Scientist: The target is phosphoribosylformylglycinamidine synthase subunit PurS, from Chloroflexota: MELNMQIKANIYISLKPSVSDPQGLTISQSLQQLGFNGINSVRAGKYIEVTIESPSMKYAEDEINQMCEKLLANPIIEHYKFDLIASD

The starting nanobody, numbered sequentially along its chain, is: EVQLVESGGGLVQPGGSLRLSCAASGFPFSHYYMSWVRQAPGKGLEWVSYISSYSSNINYADSVKGRFTISRDNSKNTLYLQMNSLRAEDTASYYCAREQAAFFGFDVWGQGTLVTVSS

A model of the two together, with the target as the first chain:
Amino acid sequence: MELNMQIKANIYISLKPSVSDPQGLTISQSLQQLGFNGINSVRAGKYIEVTIESPSMKYAEDEINQMCEKLLANPIIEHYKFDLIASD
Amino acid sequence: EVQLVESGGGLVQPGGSLRLSCAASGFPFSHYYMSWVRQAPGKGLEWVSYISSYSSNINYADSVKGRFTISRDNSKNTLYLQMNSLRAEDTASYYCAREQAAFFGFDVWGQGTLVTVSS
């Protein structure tokens, strides 16, 4: 009998450094208009939380990695990393 | 206290192999992505490879793909880099680094271990 654990994945997704970021550029312009004049750059990304049931942290990591590769990130223009936390 | 200590560097001929180790202490090693980063003499830092907590997410710089293999043993709190088919351009100090999963930061570094590839 295997115990399933509930695991929360904190997933951080951002554009690869070479990829243009129109959202970041717009935010930067708006911040400058609000008087924040020391800004060199702004990069915007995604934060996704996924909770799953899994028999182990290792199994959960593999599943979360596949979710990122198949759906949550666009591997052509984005990279991702994630934390896994066991929860009650 | 949080520490990373590299070992396994040395002098090797072109085409040779070395295995680097990084012993981690003072933190829950299995919770973190780990990286190898190198610095050739007179050059800037070059990221080499990273590995996720349980090895499901591994990547390499193009310059080392197919020749280097990152791995970890969480029961021993140890990160490894197997370096095969070494070339002169692989000469560098190799650093073990702990990553912040919340984007692009290395918050703990080792002292480095020197790898010299020379005839």
């Amino acid at each position: 009998m295997e115990l399933n654990m509930q695991i929360k994945a904190n997933i951080y997704i951002s554009l690869k450094p070479s990829v243009s970021d129109p959202q970041g550029l717009t935010i930067s312009q708006s911040l400058q208009q609000l008087g924040f004049n020391g800004i060199n750059s702004v990069r915007a990304g995604k934060y996704i939380e996924v909770t799953i049931e899994s028999p182990s942290m290792k199994y959960a990591e593999d599943e979360i990695n596949q979710m990122c590769e198949k759906l949550l990130a666009n591997p052509i223009i984005e990279h991702y990393k994630f934390d896994l936390i066991a929860s009650d | 206290e949080v520490q990373l200590v590299e070992s396994g560097g040395g002098l090797v001929q072109p085409g040779g192999s070395l295995r680097l180790s990084c012993a981690a202490s003072g933190f829950p090693f299995s919770h973190y992505y780990m990286s190898w980063v190198r610095q050739a003499p007179g050059k800037g830092l070059e990221w080499v490879s990273y590995i996720s907590s349980y090895s499901s997410n591994i990547n390499y710089a193009d310059s080392v793909k197919g020749r280097f293999t990152i791995s970890r043993d969480n029961s021993k709190n140890t990160l490894y880099l197997q370096m095969n088919s070494l070339r002169a351009e692989d000469t560098a100090s190799y650093y073990c680094a702990r990553e912040q999963a919340a984007f692009f930061g290395f918050d703990v570094w080792g002292q480095g271990t020197l790898v010299t590839v020379s005839s």

Colleague: All structures and binding outcomes here are computed, not measured.

Scientist: The first mutant changes the nanobody's tyrosine 54 to glutamate and phenylalanine 103 to tryptophan. In CDR2, Tyr54 lies against the target's helical Met57, Lys58 and Glu61, and its backbone hydrogen-bonds to Glu61. Phe103, in CDR3, has no stable contact. What happens?

Colleague: The predicted effect is strongly negative, and no reliable pose emerges. Glutamate may be repelled by Glu61, though either mutation could be responsible.

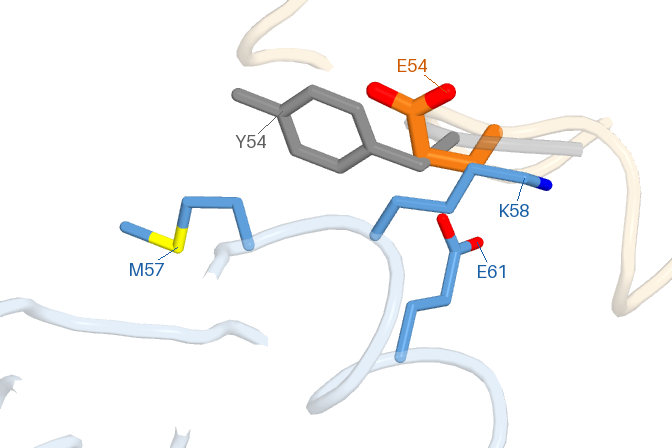
Tyrosine 54 to glutamate beside target Met57, Lys58 and Glu61, with the old side chain gray, the new orange and the target blue. The close-ups each come from a single predicted structure, whose polar contacts are dashed; some don't hold up in repeat predictions, and the text doesn't count them.

Scientist: What about serine 52 to asparagine with tyrosine 54 to asparagine? Ser52 also hydrogen-bonds to the target's Glu61.

Colleague: That is predicted to weaken binding greatly, leaving the pose uncertain. Losing the ring or disturbing the serine's bond could each explain it.

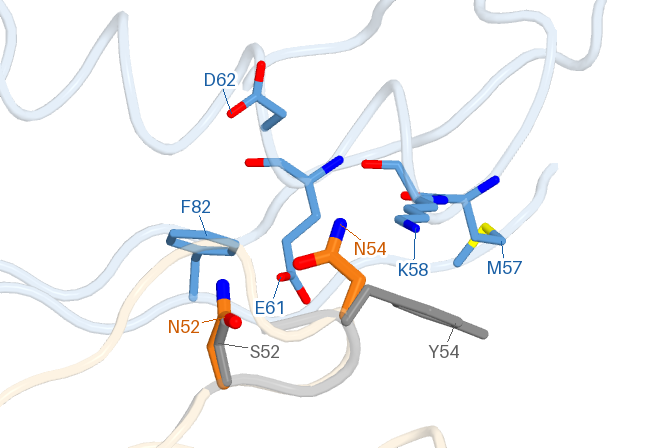
Serine 52 and tyrosine 54 to asparagine, overlaid on the earlier pose near target Met57, Lys58 and Glu61.

Scientist: Take asparagine 57 to histidine and phenylalanine 104 to tryptophan. Asn57 only grazes the target's Glu61, Asn65, Tyr80 and Phe82, while Phe104 rests on its Ser14 and His79.

Colleague: This is a much better predicted binder, and it becomes the template, the best design so far. His57 settles against target Asn65 and Tyr80, while Trp104 spans the strand residues Tyr12, Ile13, His79, Tyr80 and Lys81. Larger rings probably cover the surface better, but their shares can't be separated.

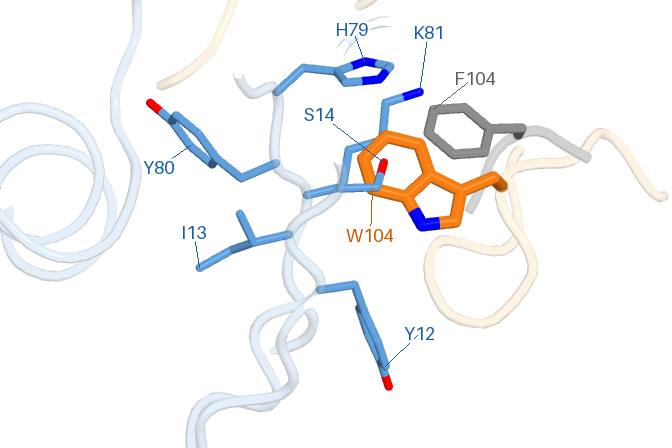
Phenylalanine 104 to tryptophan, with target Tyr12, Ile13, Ser14, His79, Tyr80 and Lys81.

Scientist: And alanine 102 to arginine? This CDR3 alanine touches the target's Tyr12.

Colleague: It is expected to hurt, so the template stays. Arginine touches the same tyrosine, and the contacts don't explain the decline.

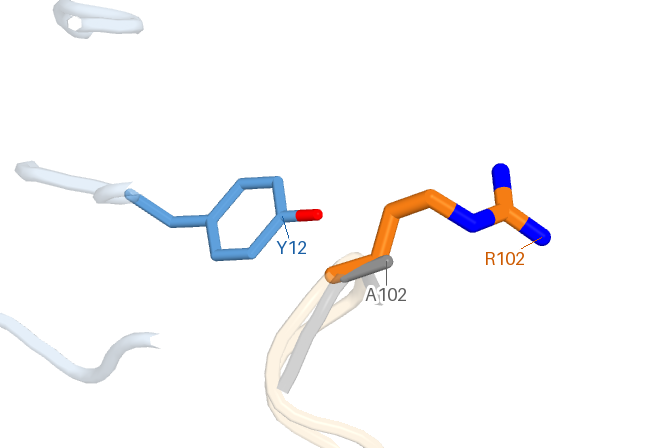
Alanine 102 to arginine beside target Tyr12.

Scientist: Suppose we combine serine 53 to tyrosine with histidine 57 to arginine. Ser53's backbone bonds to target Glu61, and His57 meets target Asn65 and Tyr80.

Colleague: Predicted binding weakens sharply, with no dependable pose. Tyrosine may crowd the loop, or flexible arginine may fit less neatly than histidine's ring.

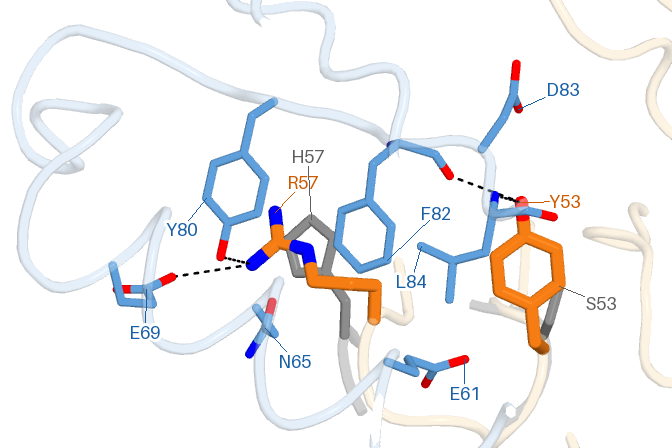
Histidine 57 to arginine and serine 53 to tyrosine, near target Glu61, Asn65 and Tyr80.

Scientist: Back at the contact with target Tyr12, how does alanine 102 to proline fare?

Colleague: It makes a far poorer predicted binder, which can't be placed with confidence. Proline restricts the backbone and lacks an amide hydrogen, so it may distort CDR3.

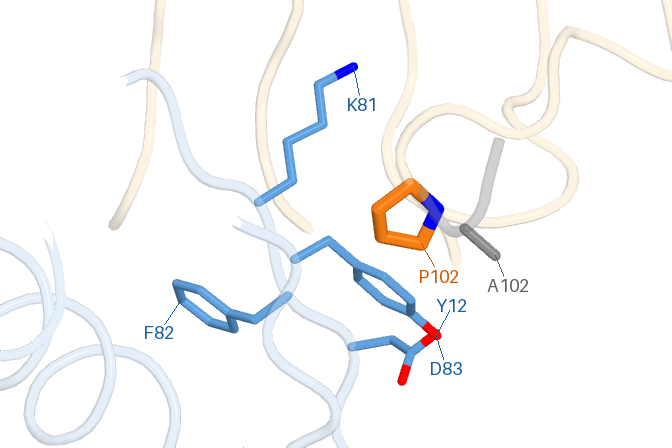
Alanine 102 to proline, with target Tyr12, Lys81, Phe82 and Asp83.

Scientist: What of tyrosine 54 to lysine, replacing the ring that covers the target's Met57, Lys58 and Glu61?

Colleague: Expect it to hurt badly, with no convincing pose. Since mutants carrying glutamate, asparagine or lysine here all lose heavily, I infer that the ring's broad packing matters more than charge.

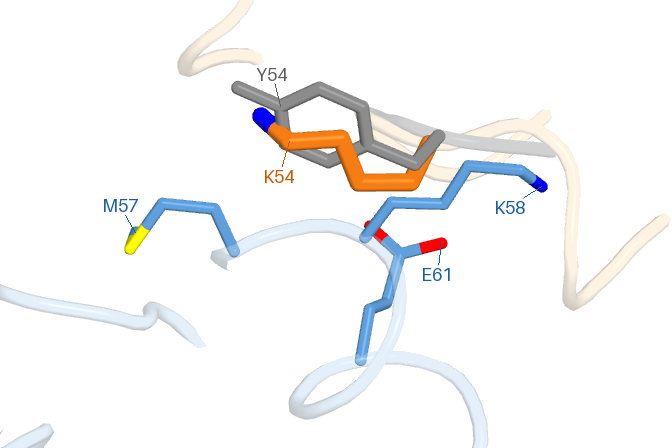
Tyrosine 54 to lysine, overlaid on the earlier pose beside target Met57, Lys58 and Glu61.

Scientist: Consider serine 53 to glycine. The serine reaches target Glu61 through its backbone.

Colleague: The predicted effect is positive, making this the template. The backbone bond survives, and the nanobody's Tyr33 gains contact with target Phe82. Glycine may let the loop turn more comfortably around Glu61.

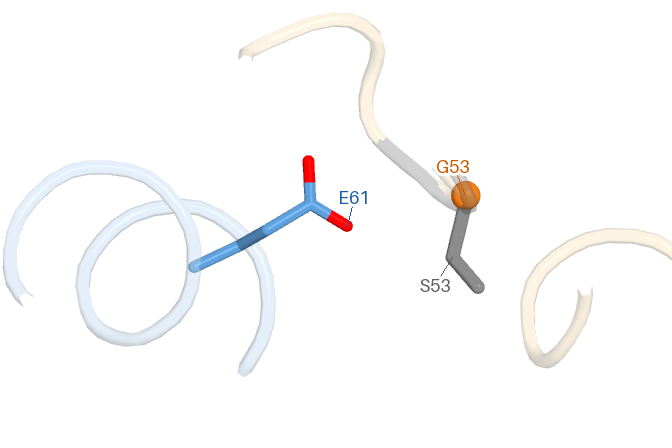
Serine 53 to glycine beside target Glu61.

Scientist: And serine 55 to glycine? Its backbone bonds to target Glu61 too.

Colleague: The predicted effect is about neutral, so we keep Ser55. The bond persists, suggesting that the side chain matters little. The nanobody's Ser56 gains a hydrogen bond to the backbone of target Asp62, while its Tyr33 loses target Phe82.

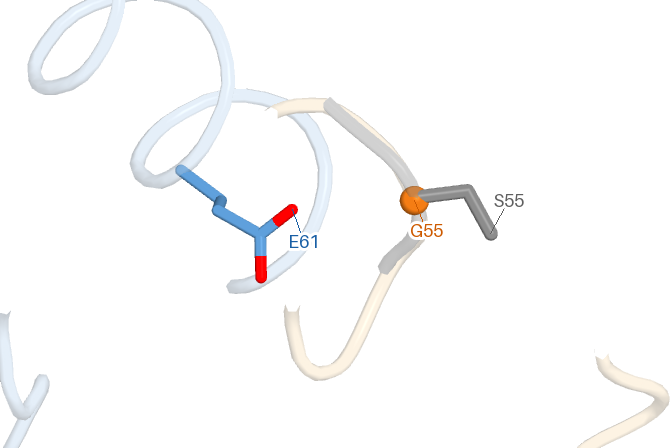
Serine 55 to glycine beside target Glu61.

Scientist: Now tyrosine 33 to isoleucine, serine 52 to glycine and serine 56 to lysine. Tyr33, in CDR1, leans on target Lys81 and Phe82. Both serines hydrogen-bond to target Glu61, and Ser56 also touches its Asp62 and makes a backbone bond to its Asn65.

Colleague: Together they are predicted to weaken binding severely, and the pose is unresolved. An aromatic ring and both serine hydroxyls disappear at once, so no single loss can be blamed.

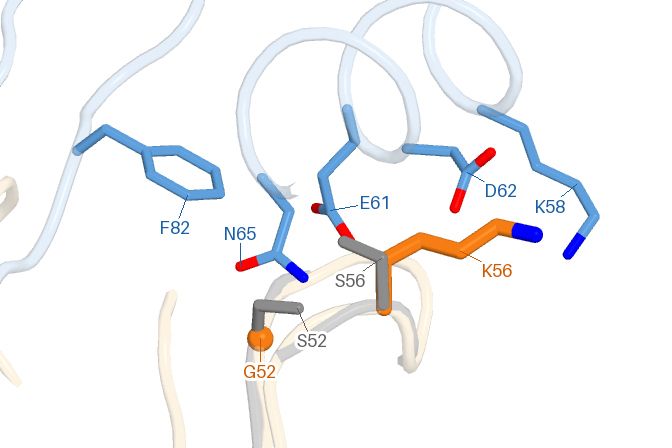
Serine 56 to lysine and serine 52 to glycine, overlaid on the earlier pose near target Lys58, Glu61, Asp62 and Asn65.

Scientist: How about glycine 53 to serine, histidine 57 to asparagine and phenylalanine 103 to leucine? Gly53 bonds to target Glu61, His57 rests on target Asn65 and Tyr80, and Phe103 has no lasting partner.

Colleague: That mutant is a much poorer predicted binder. Ser53 keeps the backbone bond, and Leu103 makes no steady contact. Asn57 touches target Tyr80 and bonds to its backbone, but loses the packing on Asn65. The nanobody's Ser56 gains a bond to target Asp62, while its Tyr33 and Ala101 lose target Phe82 and Lys81 respectively. The added hydrogen bonds apparently don't repay the lost packing.

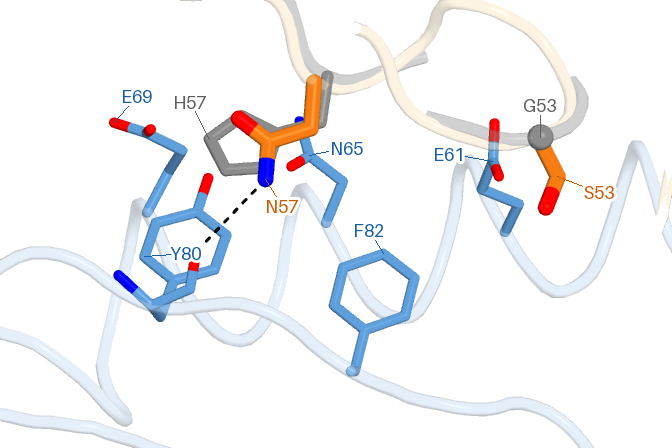
Histidine 57 to asparagine and glycine 53 to serine, near target Glu61, Asn65 and Tyr80.

Scientist: What does alanine 101 to valine do? Ala101 sits against the target's Tyr12, Lys81 and Phe82.

Colleague: Predicted binding is essentially unchanged, and alanine stays. Valine keeps those neighbors and reaches target Asp83. The nanobody's Glu99 gains packing on target Lys81, but its Tyr33 loses target Phe82, so the changes may cancel.

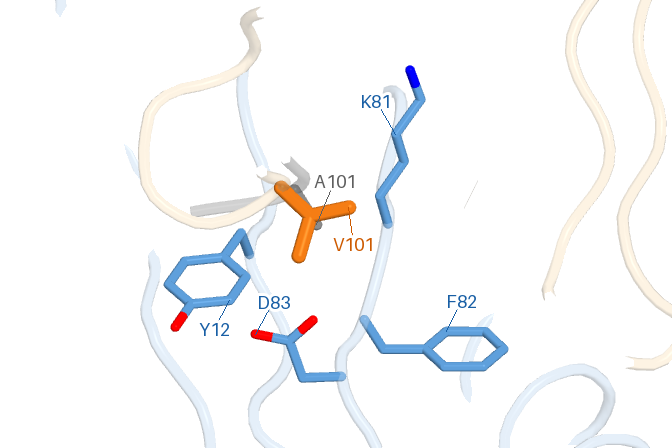
Alanine 101 to valine, with target Tyr12, Lys81, Phe82 and Asp83.

Scientist: Next are tyrosine 50 to valine, serine 55 to alanine and histidine 57 to lysine. In that order, the old residues meet the target at Lys81, at Glu61 by a backbone bond, and at Asn65 and Tyr80.

Colleague: The predicted effect is heavily negative, without a trustworthy pose. Position 55 tolerates glycine, so I suspect the lost rings, though nothing isolates them.

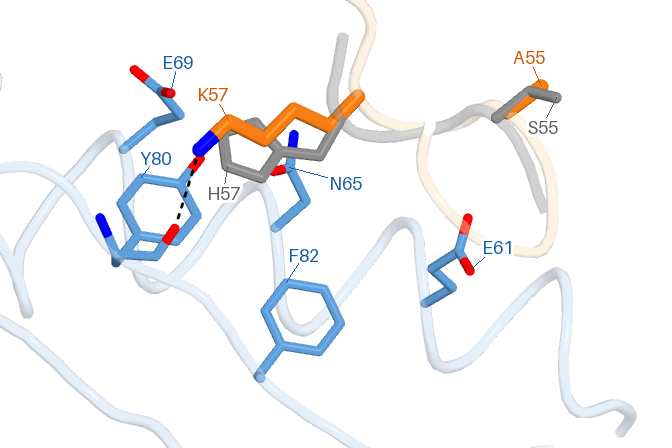
Histidine 57 to lysine and serine 55 to alanine, near target Glu61, Asn65 and Tyr80.

Scientist: Take histidine 31 to serine, serine 56 to tyrosine and alanine 102 to arginine. His31, in CDR1, has no steady contact. Ser56 bonds to target Glu61 and Asn65 and touches Asp62, while Ala102 meets target Tyr12.

Colleague: This combination is predicted to strengthen binding, and all three mutations enter the template. Tyr56 gives up serine's side-chain bond but keeps the backbone bonds, and lies along target Lys58, Glu61, Asp62 and Asn65. Ser31 has no stable partner, and Arg102 still touches target Tyr12. Wider coverage of the helix is a plausible reason, since arginine alone is unfavorable in an earlier template, but Tyr56 isn't tested separately.

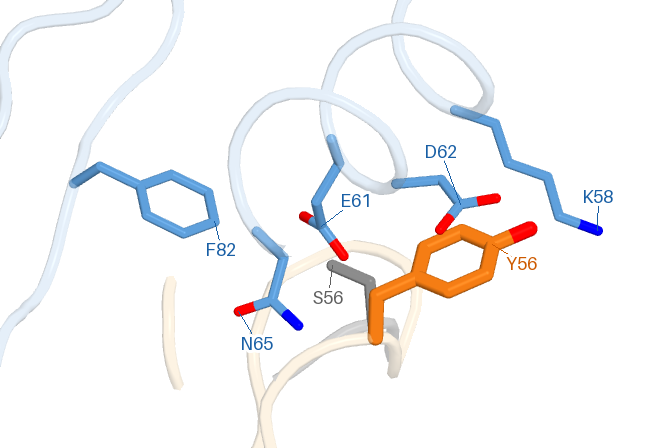
Serine 56 to tyrosine, with target Lys58, Glu61, Asp62, Asn65 and Phe82.

Scientist: And serine 52 to glycine with glycine 53 to aspartate? Both old residues hydrogen-bond to target Glu61.

Colleague: They are expected to hurt considerably, and no clear pose appears. One removes a hydroxyl and the other brings negative charge near Glu61. Either could unsettle the loop.

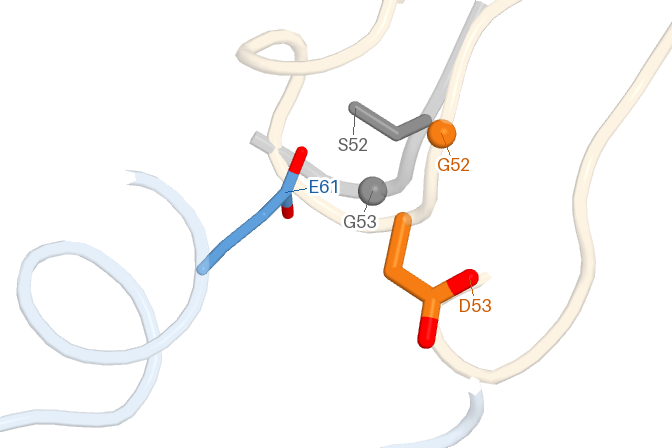
Serine 52 to glycine and glycine 53 to aspartate, beside target Glu61.

Scientist: What about arginine 102 to threonine, where arginine rests on target Tyr12?

Colleague: It is predicted to weaken binding substantially. Threonine hardly reaches Tyr12. The nanobody's Ala101 also loses target Lys81 and Phe82, and its His57 loses target Asn65. Because small alanine works here, length alone is an unlikely explanation. Branching close to the backbone may shift CDR3.

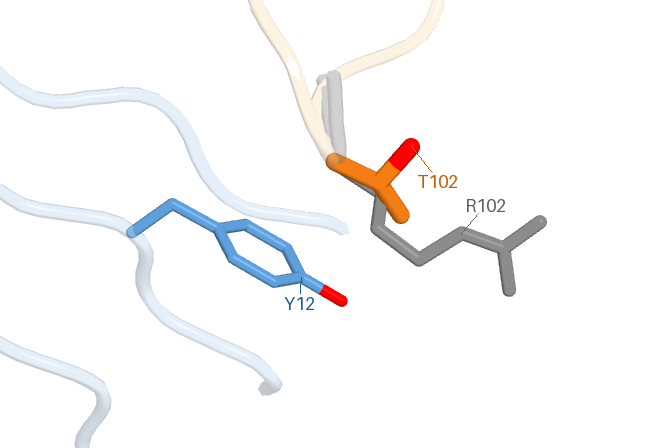
Arginine 102 to threonine beside target Tyr12.

Scientist: Which design comes out best overall?

Colleague: The template carrying Ser31, Gly53, Tyr56, His57, Arg102 and Trp104. It is a far better predicted binder than the start, with a confidently modelled interface: EVQLVESGGGLVQPGGSLRLSCAASGFPFSSYYMSWVRQAPGKGLEWVSYISGYSYHINYADSVKGRFTISRDNSKNTLYLQMNSLRAEDTASYYCAREQARFWGFDVWGQGTLVTVSS

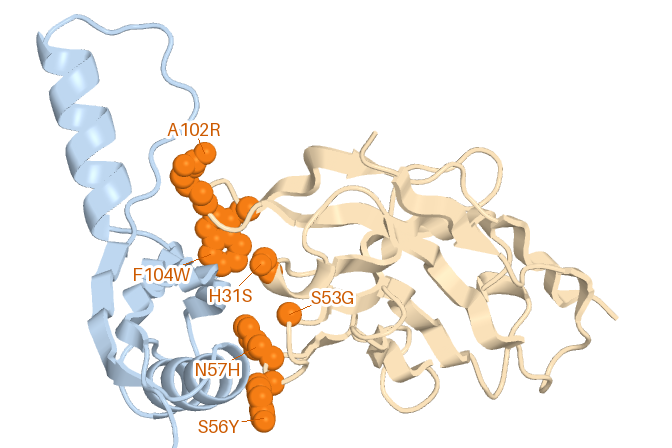
The final complex, with the target pale blue, the nanobody pale orange and side chains that differ from the start as orange spheres.

Scientist: So what does this target want from a binder?

Colleague: On the helix, the predictions favor a CDR2 that surrounds target Glu61 with hydrogen bonds, from the Ser52 side chain and the backbone of positions 53 to 56. Glycine is preferred at 53 and tyrosine at 54. The best design also lays Tyr56 along the helix, with His57 bridging to target Tyr80 on a strand.

On the strands, they favor broad aromatic cover from the nanobody's Trp104 and a small nonpolar residue at 101. Its Tyr33 and Tyr50 lie against target Lys81, which forms a salt bridge with the nanobody's Glu99. Position 102 accepts alanine or arginine against target Tyr12, depending on context.

The predictions argue against proline or threonine at 102 and against trading Tyr54 for a charged or small polar residue. Replacing Ser52, putting bulk or negative charge at 53, and removing the rings at 33, 50 or 57 also look risky, though that evidence comes only from combined mutations.